A helix that carries greasy and polar side chains next to each other poses a double problem: a binder has to cover the hydrocarbon while replacing the hydrogen bonds that buried polar groups once made with water. The site here was such a surface on HypA, a hydrogenase maturation factor from the Bacteroidota/Chlorobiota group, and the binder was a nanobody. All structures and effects on binding were computed, not measured.

Target sequence: MHELSIVLNIIDIAESEAVKAGAVAVKRIELDIGKLSTVEPMAFDFAWKQAVRSTMLEHAERVTNYVSGKGRCTECGTVFGMNELYDPCPACGSFLSEVIEGRELQVKSINIDS

Starting nanobody, numbered sequentially rather than by an antibody scheme: QVQLVESGGGMVQPGGSLRLSCAASGFTIGDYSMSWVRRAPGKGPEWVSTIARITGRMSYAESVEGRFTISRDNAKNTLYLQMNSLKPEDTALYYCAKHEVEGDDVGPLYWGQGTQVTVSS

Predicted complex (target, then binder):
């Protein structure tokens, strides 16, 4: 359900923007998906291929940027790479961190060429 | 207080027909894209059909195109799925889903509890 829900919402956002711009089709869509978002790339790809049928995105090129995790330790302020939620701070060992990158779920751009 | 209640499922022979209903409350069904999604036993979710709020586009998965028809009745605030020429492969729990379309961030769809469709001889 997670990946399919995301795909269906992305299609809605992209079609809404394309209609506002007076387009009948989307040529290219660029997505930012954070690696800490728990989206599985293969499940996402499968859901996308099914759901774009007969939409304005059916023939669009999809570029998906998987954004690496980055956290800031709330105890010592160290900024560090995160591979999993709750990775410990490498400087002080704290598990208390703010995720500053890697949770993106957004349409970065669409290209609609008239 | 969004609520979606699916009904109309049941047991049917191959080649038979069923009409699923999804009664919506807490929002106006015509203001949102709506979908049908199904989950067969032991399988992941499969998109079935969508009716888009802006374009009115009705789209279908390849596996059901020509057999299933999505529709809505705004006066009854209800979404429908007419399923004809049913096959054993259509056996699944069928969910009605309300799309979320606000902002740049994608949100989760809201799902009903589902209605069971069983196609067997």
């Amino acid at each position: 359900m997670h990946e399919l829900s995301i795909v269906l919402n992305i299609i809605d956002i992209a079609e809404s923007e394309a209609v506002k711009a007076g387009a009948v089709a989307v040529k290219r869509i660029e997505l930012d998906i954070g690696k800490l978002s728990t989206v599985e790339p293969m499940a996402f790809d499968f859901a996308w291929k099914q759901a774009v049928r007969s939409t304005m995105l059916e023939h669009a090129e999809r570029v998906t940027n998987y954004v690496s995790g980055k956290g800031r330790c709330t105890e010592c302020g160290t900024v560090f790479g995160m591979n999993e939620l709750y990775d410990p701070c490498p400087a002080c060992g704290s598990f208390l961190s703010e995720v500053i990158e890697g949770r993106e779920l957004q349409v970065k751009s669409i290209n609609i060429d008239s | 207080q969004v609520q979606l209640v699916e009904s109309g499922g049941g047991m049917v022979q191959p080649g038979g027909s069923l009409r699923l209903s999804c009664a919506a409350s807490g929002f106006t069904i015509g203001d949102y894209s709506m979908s049908w999604v199904r989950r067969a036993p032991g399988k992941g979710p499969e998109w079935v059909s969508t009716i888009a709020r802006i374009t009115g586009r009705m789209s279908y998965a390849e596996s059901v195109e020509g057999r299933f028809t999505i529709s809505r009745d705004n006066a009854k605030n209800t979404l429908y799925l007419q399923m004809n020429s049913l096959k054993p492969e259509d056996t699944a729990l069928y969910y009605c889903a309300k799309h979320e379309v606000e902002g740049d961030d994608v949100g989760p769809l809201y799902w009903g509890q589902g209605t069971q469709v069983t196609v067997s001889s």

In the starting model, the three binding loops (CDR1, CDR2 and CDR3) and part of the framework lay against the target's N-terminal helix and the stretch around its Arg53. Each round altered the baseline, meaning the best design up to that point.

Round 1 made Ser33→Lys/Ser35→Lys in CDR1. Ser33 had hydrogen-bonded to target Asp12, and Ser35 had grazed target Leu8. The variant was predicted to be a worse binder than the baseline and was dropped. It gave no reliable pose, but two long, charged side chains may have been too much for the space, even with an acid nearby.

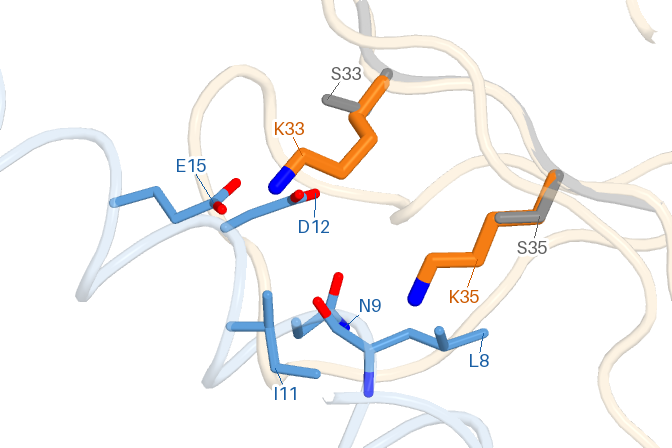
Ser33→Lys/Ser35→Lys overlaid on the earlier pose near Leu8, Asp12 and Glu15, with old side chains gray, new ones orange and target residues blue. In every panel, a dashed line is a polar contact in that particular model; some don't hold up in repeat predictions, and the text doesn't count them.

Round 2 tried Ser35→Val/Gly107→His. Ser35 sat at the edge of target Leu8, while the backbone of Gly107, in CDR3, bonded to target Asn9. After these substitutions, the nanobody was expected to bind more loosely, so the baseline stood. The complex could not be modelled with confidence, and added bulk at either position could have been responsible.

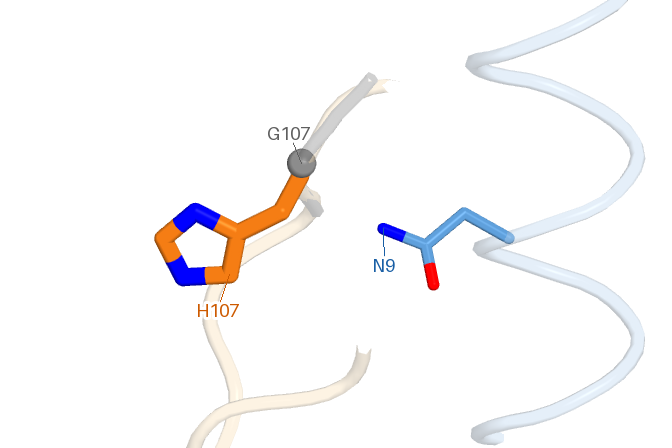
Gly107→His beside target Asn9.

Round 3 made Asp104→Leu/Pro108→Gly in CDR3. Asp104 had only brushed target Ile13, Leu105 and Gln106, as Pro108 had target Asn9. Predicted binding was improved, and the pair entered the baseline. Leu104 rested against target Glu17, and the Gly108 backbone bonded to Asn9, which lost its bond to binder Glu100. Binder Arg53 also gained a salt bridge to target Asp12. Glycine offers flexibility and a backbone NH that proline lacks, which may have helped, although neither substitution was tested alone.

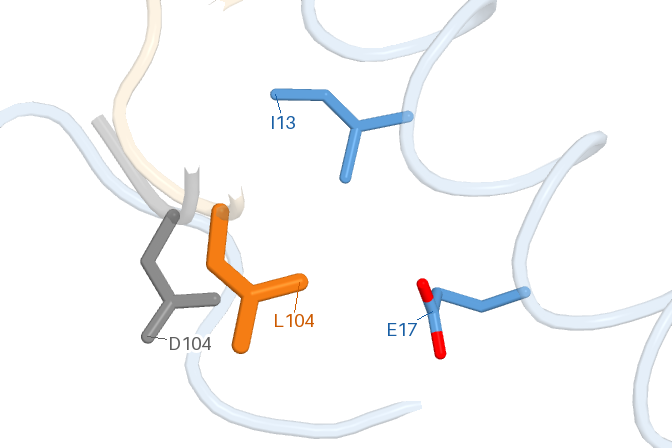
Asp104→Leu with target Ile13 and Glu17.

Round 4 combined Arg53→Glu/His99→Ala. Binder Arg53, in CDR2, had paired with target Asp12; His99, in CDR3, had hydrogen-bonded to that acid and leaned on target Leu8. Taken together, the substitutions appeared to disfavor computed binding strongly and were discarded. No trustworthy pose emerged. Removing two partners of Asp12 while adding a like charge nearby was a plausible cause.

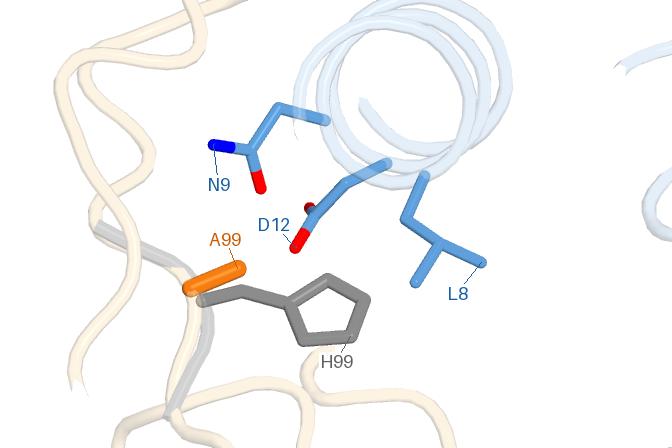
His99→Ala overlaid on the earlier pose, with target Leu8, Asn9 and Asp12.

Round 5 tested Ser35→Ala alone, at the position skimming target Leu8. It amounted to a predicted downgrade and was not kept. Alanine touched Leu8 just as lightly, but binder His99 lost its hydrogen bond to target Asp12. The serine hydroxyl may therefore have helped position a neighbor.

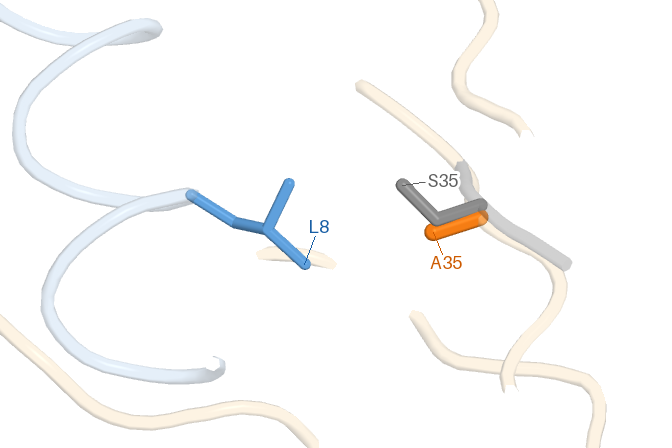
Ser35→Ala next to target Leu8.

Round 6 made Ile54→Thr in CDR2, where isoleucine had lain against target Ser16 and Val19. The variant showed a computed gain in affinity and became the baseline. Thr54 kept only the Ser16 contact, and binder Arg53 settled against target Asp12. A smaller, more polar side chain perhaps suited the surroundings of the serine better.

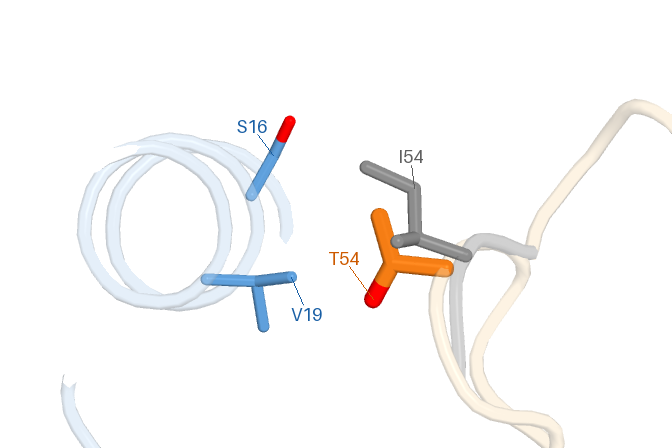
Ile54→Thr with target Ser16 and Val19.

Round 7 tried Thr54→Glu/Asp105→Arg. Thr54 had contacted target Ser16, while Asp105, in CDR3, had scarcely reached target Ile13. This variant was modelled as a better binder than the baseline and replaced it. Glu54 hydrogen-bonded to Ser16, Arg105 stayed peripheral, and binder Val106 shifted from target Ile10 and Ile13 to Asn9. Either the new bond or a more positive CDR3 beside an acidic helix could have contributed.

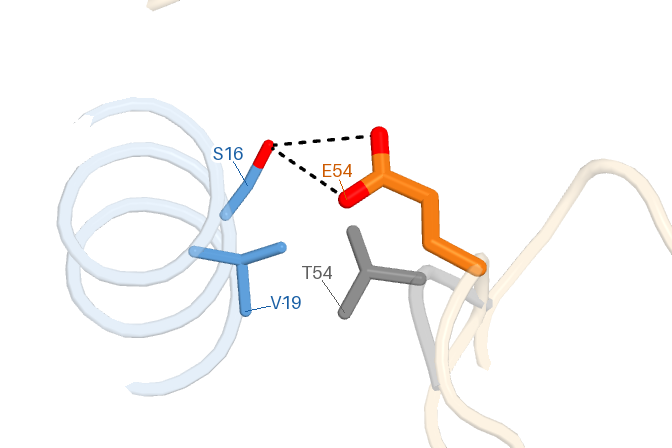
Thr54→Glu with target Ser16 and Val19.

Round 8 made Gly107→Thr/Gly108→Gln, replacing two glycines whose backbones bonded to target Asn9. Afterward the nanobody was predicted to bind far more loosely, and both glycines were retained. Thr107 preserved its bond, but Gln108 bonded to target His2 instead. CDR3 gained backbone bonds to target Leu105 and Val107, while its His99 lost the bond to target Asp12. The added side chains seemed to have rearranged the loop.

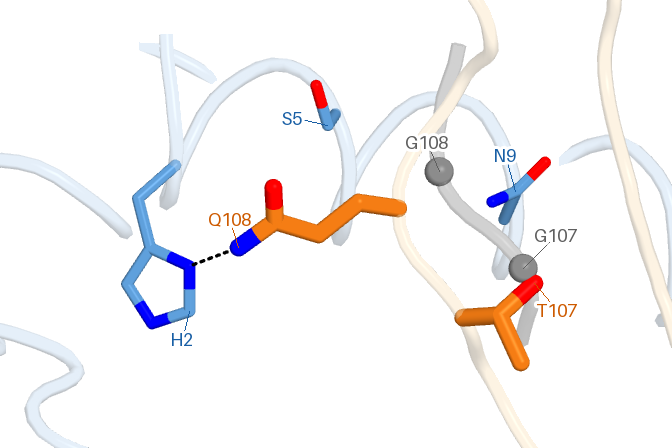
Gly107→Thr/Gly108→Gln with target His2, Ser5 and Asn9.

Round 9 paired Thr50→Leu/Val101→Lys. Thr50, in CDR2, had lightly touched target Leu8, and Val101, in CDR3, had nestled among target Asn9, Asp12 and Ile13. Predicted binding was severely impaired, leaving the baseline unchanged. Without a dependable pose the cause was uncertain, though losing valine's compact fit was one candidate.

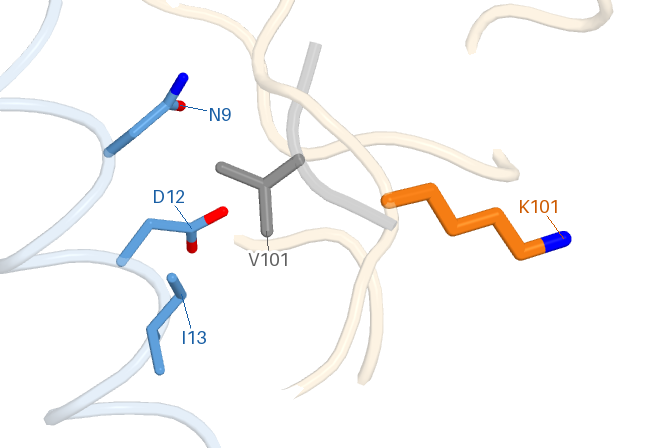
Val101→Lys with target Asn9, Asp12 and Ile13.

Round 10 made Glu54→Val/Leu109→Ala. Glu54 had bonded to target Ser16, and Leu109, in CDR3, had covered target Ser5 and Leu8. As a pair, they appeared to weigh heavily against modelled binding and were dropped. Val54 touched Ser16 and target Val19 without a hydrogen bond, Ala109 hardly reached Ser5, and binder His99 lost its bond to target Asp12. Both the polar losses and the uncovering of Leu8 may have mattered.

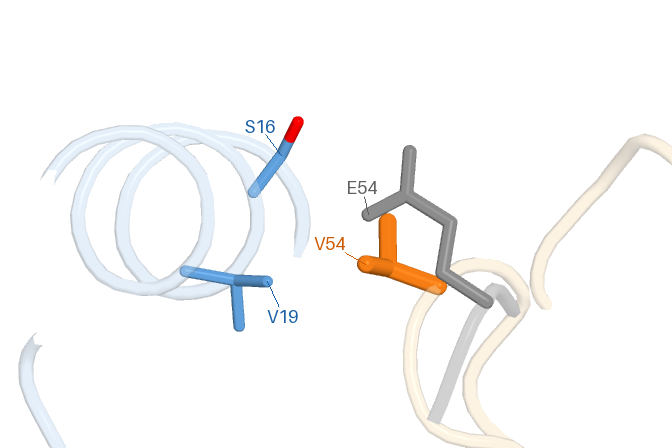
Glu54→Val with target Ser16 and Val19.

Round 11 tested Tyr32→His, at a CDR1 position with no lasting target contact. It was best read as neutral for predicted binding, and the baseline kept tyrosine. Histidine did not engage the target either, which probably explained the indifference.

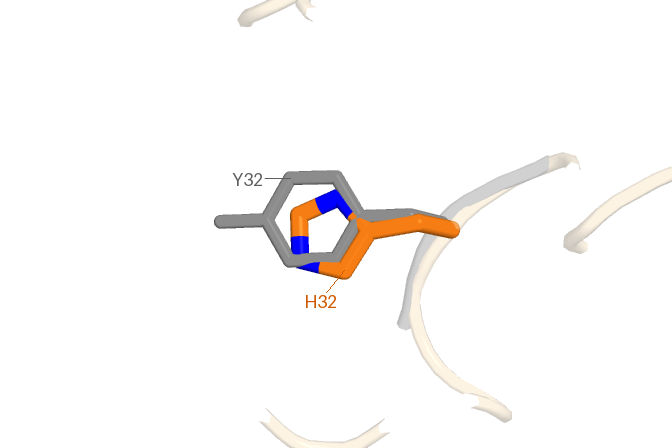
Tyr32→His, with no target residue close enough to be drawn.

Round 12 tried Val101→Tyr/Arg105→Gln. Val101 had sat against target Asn9, Asp12 and Ile13, with Arg105 just reaching Ile13. The calculation returned a large loss in affinity, and neither substitution was kept. Tyr101 contacted Ile13 and hydrogen-bonded to Asp12, but binder His99 lost its own bond to that acid, as did binder Glu54 to target Ser16. The large ring may have displaced more than it supplied.

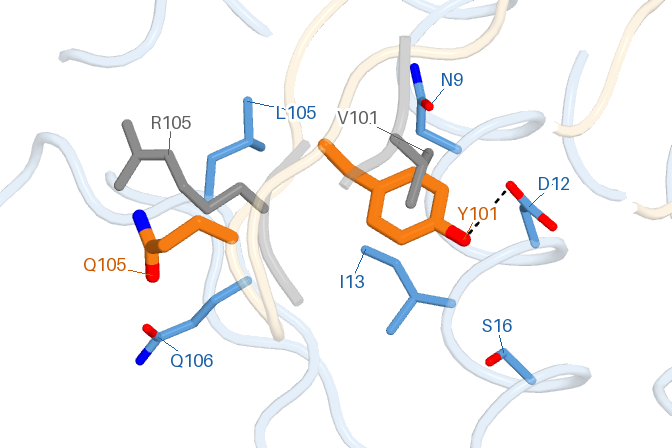
Val101→Tyr/Arg105→Gln with target Asn9, Asp12, Ile13 and Ser16.

Round 13 made Glu54→Asp/Gly103→Ile. Glu54 had bonded to target Ser16, and Gly103, in CDR3, had grazed target Ile13. The variant was predicted to be a far worse binder than the baseline and was set aside. Its placement was uncertain, so the shorter reach of aspartate and a bulkier, stiffer loop both remained possible causes.

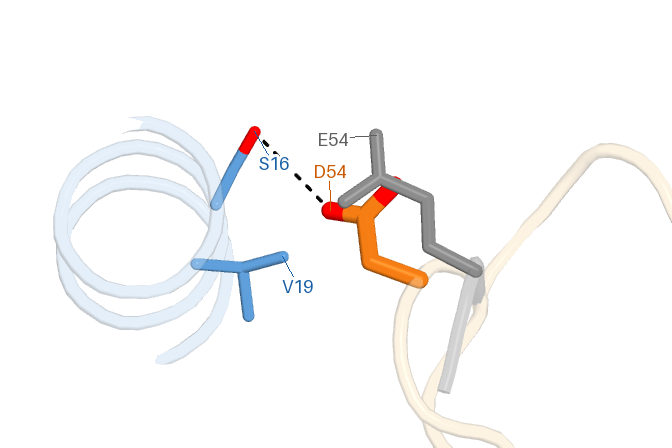
Glu54→Asp with target Ser16 and Val19.

Round 14 tested Ala52→Trp in CDR2, where alanine had made only glancing contact with target Glu15. After this substitution, the nanobody was expected to bind more tightly, and it became the baseline. The indole spread across target Leu8, Ile11, Asp12 and Thr55, probably burying surface that alanine could not reach. Binder Glu54 gained contact with target Glu15, binder Thr55 met target Met56, and binder Ser59 bonded to the backbone of target Arg53. These gains apparently outweighed losses that included the salt bridge from binder Arg53 to target Asp12.

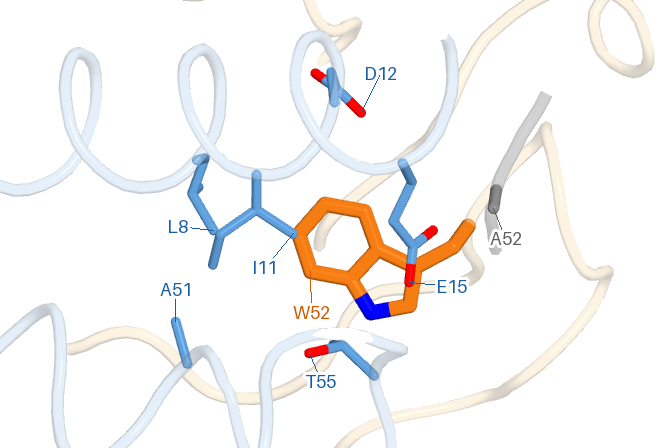
Ala52→Trp with target Leu8, Ile11, Asp12 and Thr55.

Round 15 made Ser59→Asn in CDR2, replacing the serine bonded to the backbone of target Arg53. Computed binding was greatly impaired, so serine stayed. Asn59 bonded to the backbones of target Arg53 and Ser54, and salt bridges formed elsewhere, but binder Trp52, Glu54 and Thr55 lost their respective contacts with target Leu8, Glu15 and Met56. The larger side chain may have nudged CDR2 out of place, at a cost that new polar contacts did not repay.

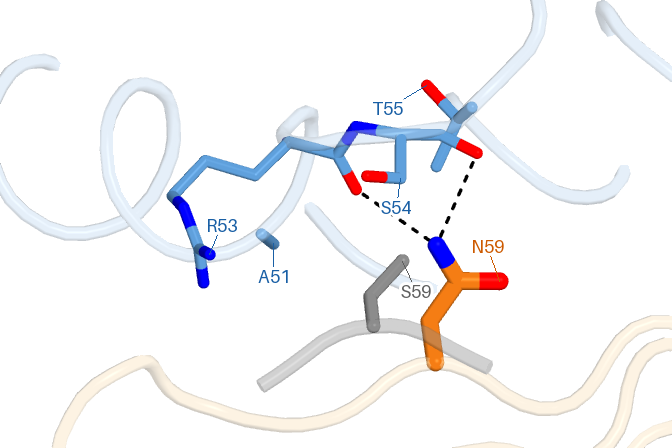
Ser59→Asn with target Ala51, Arg53, Ser54 and Thr55.

Round 16 tested Val101→Lys alone, at the position resting on target Asn9, Asp12 and Ile13. On its own, it appeared to disfavor predicted binding and was dropped. Lys101 found no stable partner despite the nearby acid, and binder Gly107 lost its bond to Asn9. This suggested that shape mattered more here than complementary charge.

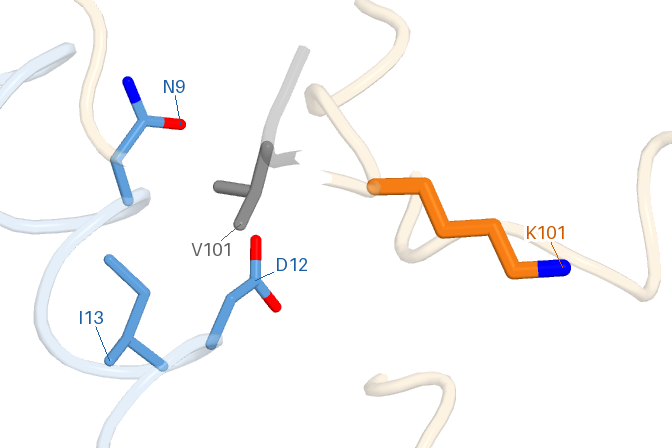
Val101→Lys beside target Asn9, Asp12 and Ile13.

Round 17 combined Thr55→Lys/Ser59→Val in CDR2. Binder Thr55 had touched target Met56, and Ser59 had bonded to the backbone of target Arg53. The pair counted as a steep downgrade in modelled binding and was discarded. Lys55 moved to target Val19, while Val59 lay against target Ser54, with no hydroxyl to make the old bond. Binder Trp52 again lost target Leu8, hinting at a shift like that in round 15.

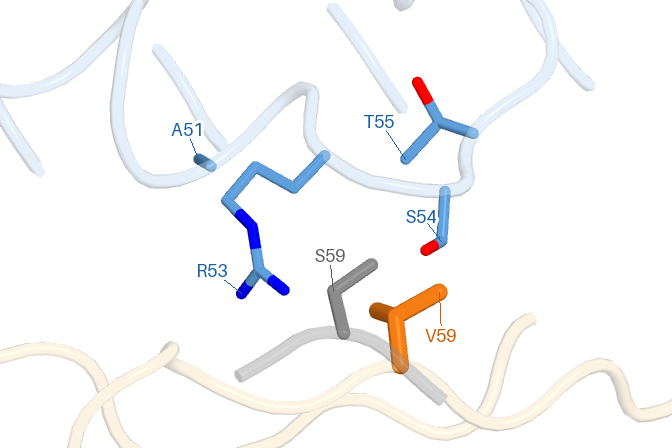
Ser59→Val with target Ala51, Arg53, Ser54 and Thr55.

Round 18 made Ser59→Ile/Leu104→Phe. Ser59 had held the backbone of target Arg53, and Leu104 had leaned on target Glu17. The result was a large predicted loss in affinity, and the baseline stood. Phe104 contacted target Ile13, Glu17, Val107 and Ile110, but Ile59 made only faint contact, and binder Trp52 lost target Thr55. The other substitutions at position 59 made it the likelier culprit, though phenylalanine could not be cleared.

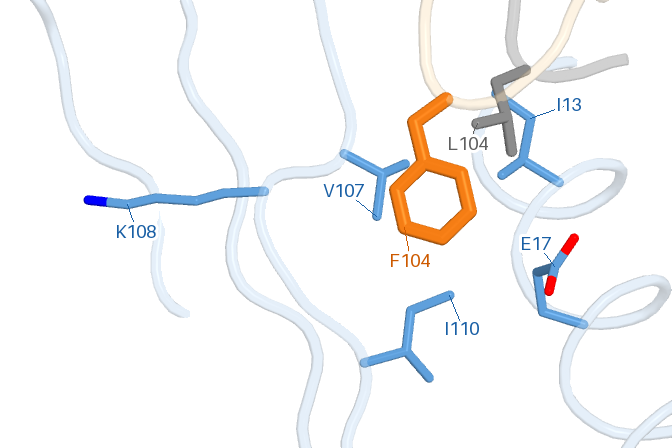
Leu104→Phe with target Ile13, Glu17, Val107 and Ile110.

Round 19 tried Ser33→Gly/Gly108→Ile. Ser33 had bonded to target Asp12, and the Gly108 backbone to target Asn9. The variant was computed to be a far worse binder than the baseline and was not kept. Both new residues merely brushed those partners, so the loss of either hydrogen bond could have contributed.

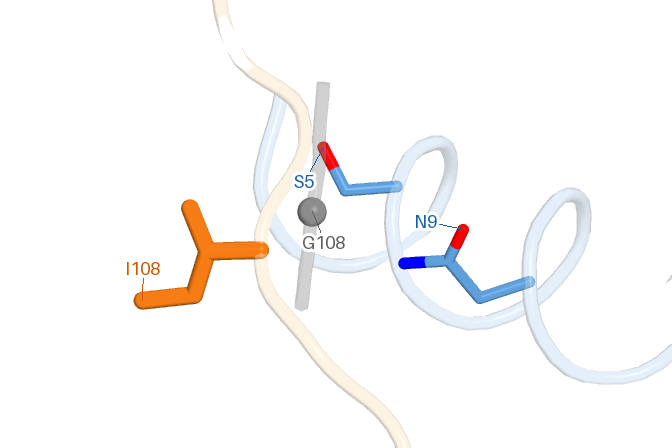
Gly108→Ile with target Ser5 and Asn9.

The best design overall came from round 14. It carried Ala52→Trp/Ile54→Glu/Asp104→Leu/Asp105→Arg/Pro108→Gly and was predicted to bind far better than the starting nanobody, with a confidently modelled interface.

Final sequence: QVQLVESGGGMVQPGGSLRLSCAASGFTIGDYSMSWVRRAPGKGPEWVSTIWRETGRMSYAESVEGRFTISRDNAKNTLYLQMNSLKPEDTALYYCAKHEVEGLRVGGLYWGQGTQVTVSS

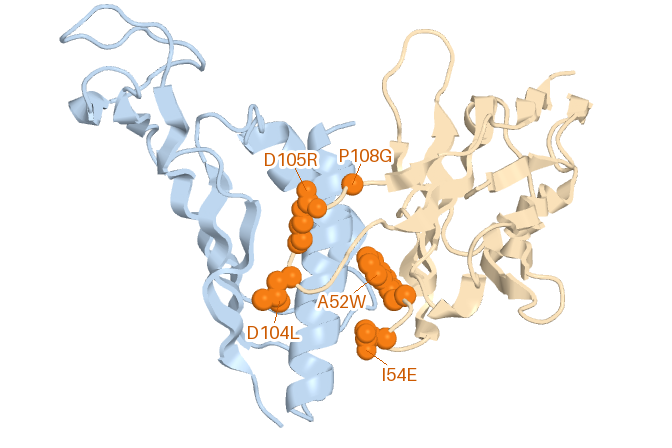
The final complex, with the target pale blue, the binder pale orange and side chains that differ from the start as orange spheres.

The predictions favored a binder that covered the helix around target Leu8 while satisfying target Asn9 and Asp12. On the binder, cover came from a large aromatic at 52, framework Trp47, compact Val101 and aliphatic Val106 and Leu109. Binder Ser33 and His99 supplied hydrogen bonds to Asp12, and glycines at 107 and 108 offered their backbones to Asn9. Toward the edges, the models preferred threonine or glutamate at binder position 54, facing target Ser16, and a small serine at 59, against the backbone of target Arg53.

The predictions argued against lysine at binder position 101 and against replacing Ser35 or Ser59. Paired substitutions also cautioned against enlarging the CDR3 glycines or trimming His99 and Leu109. Extra contacts did not improve predicted binding when they came with a loosened Trp52 or a broken bond between binder His99 and target Asp12.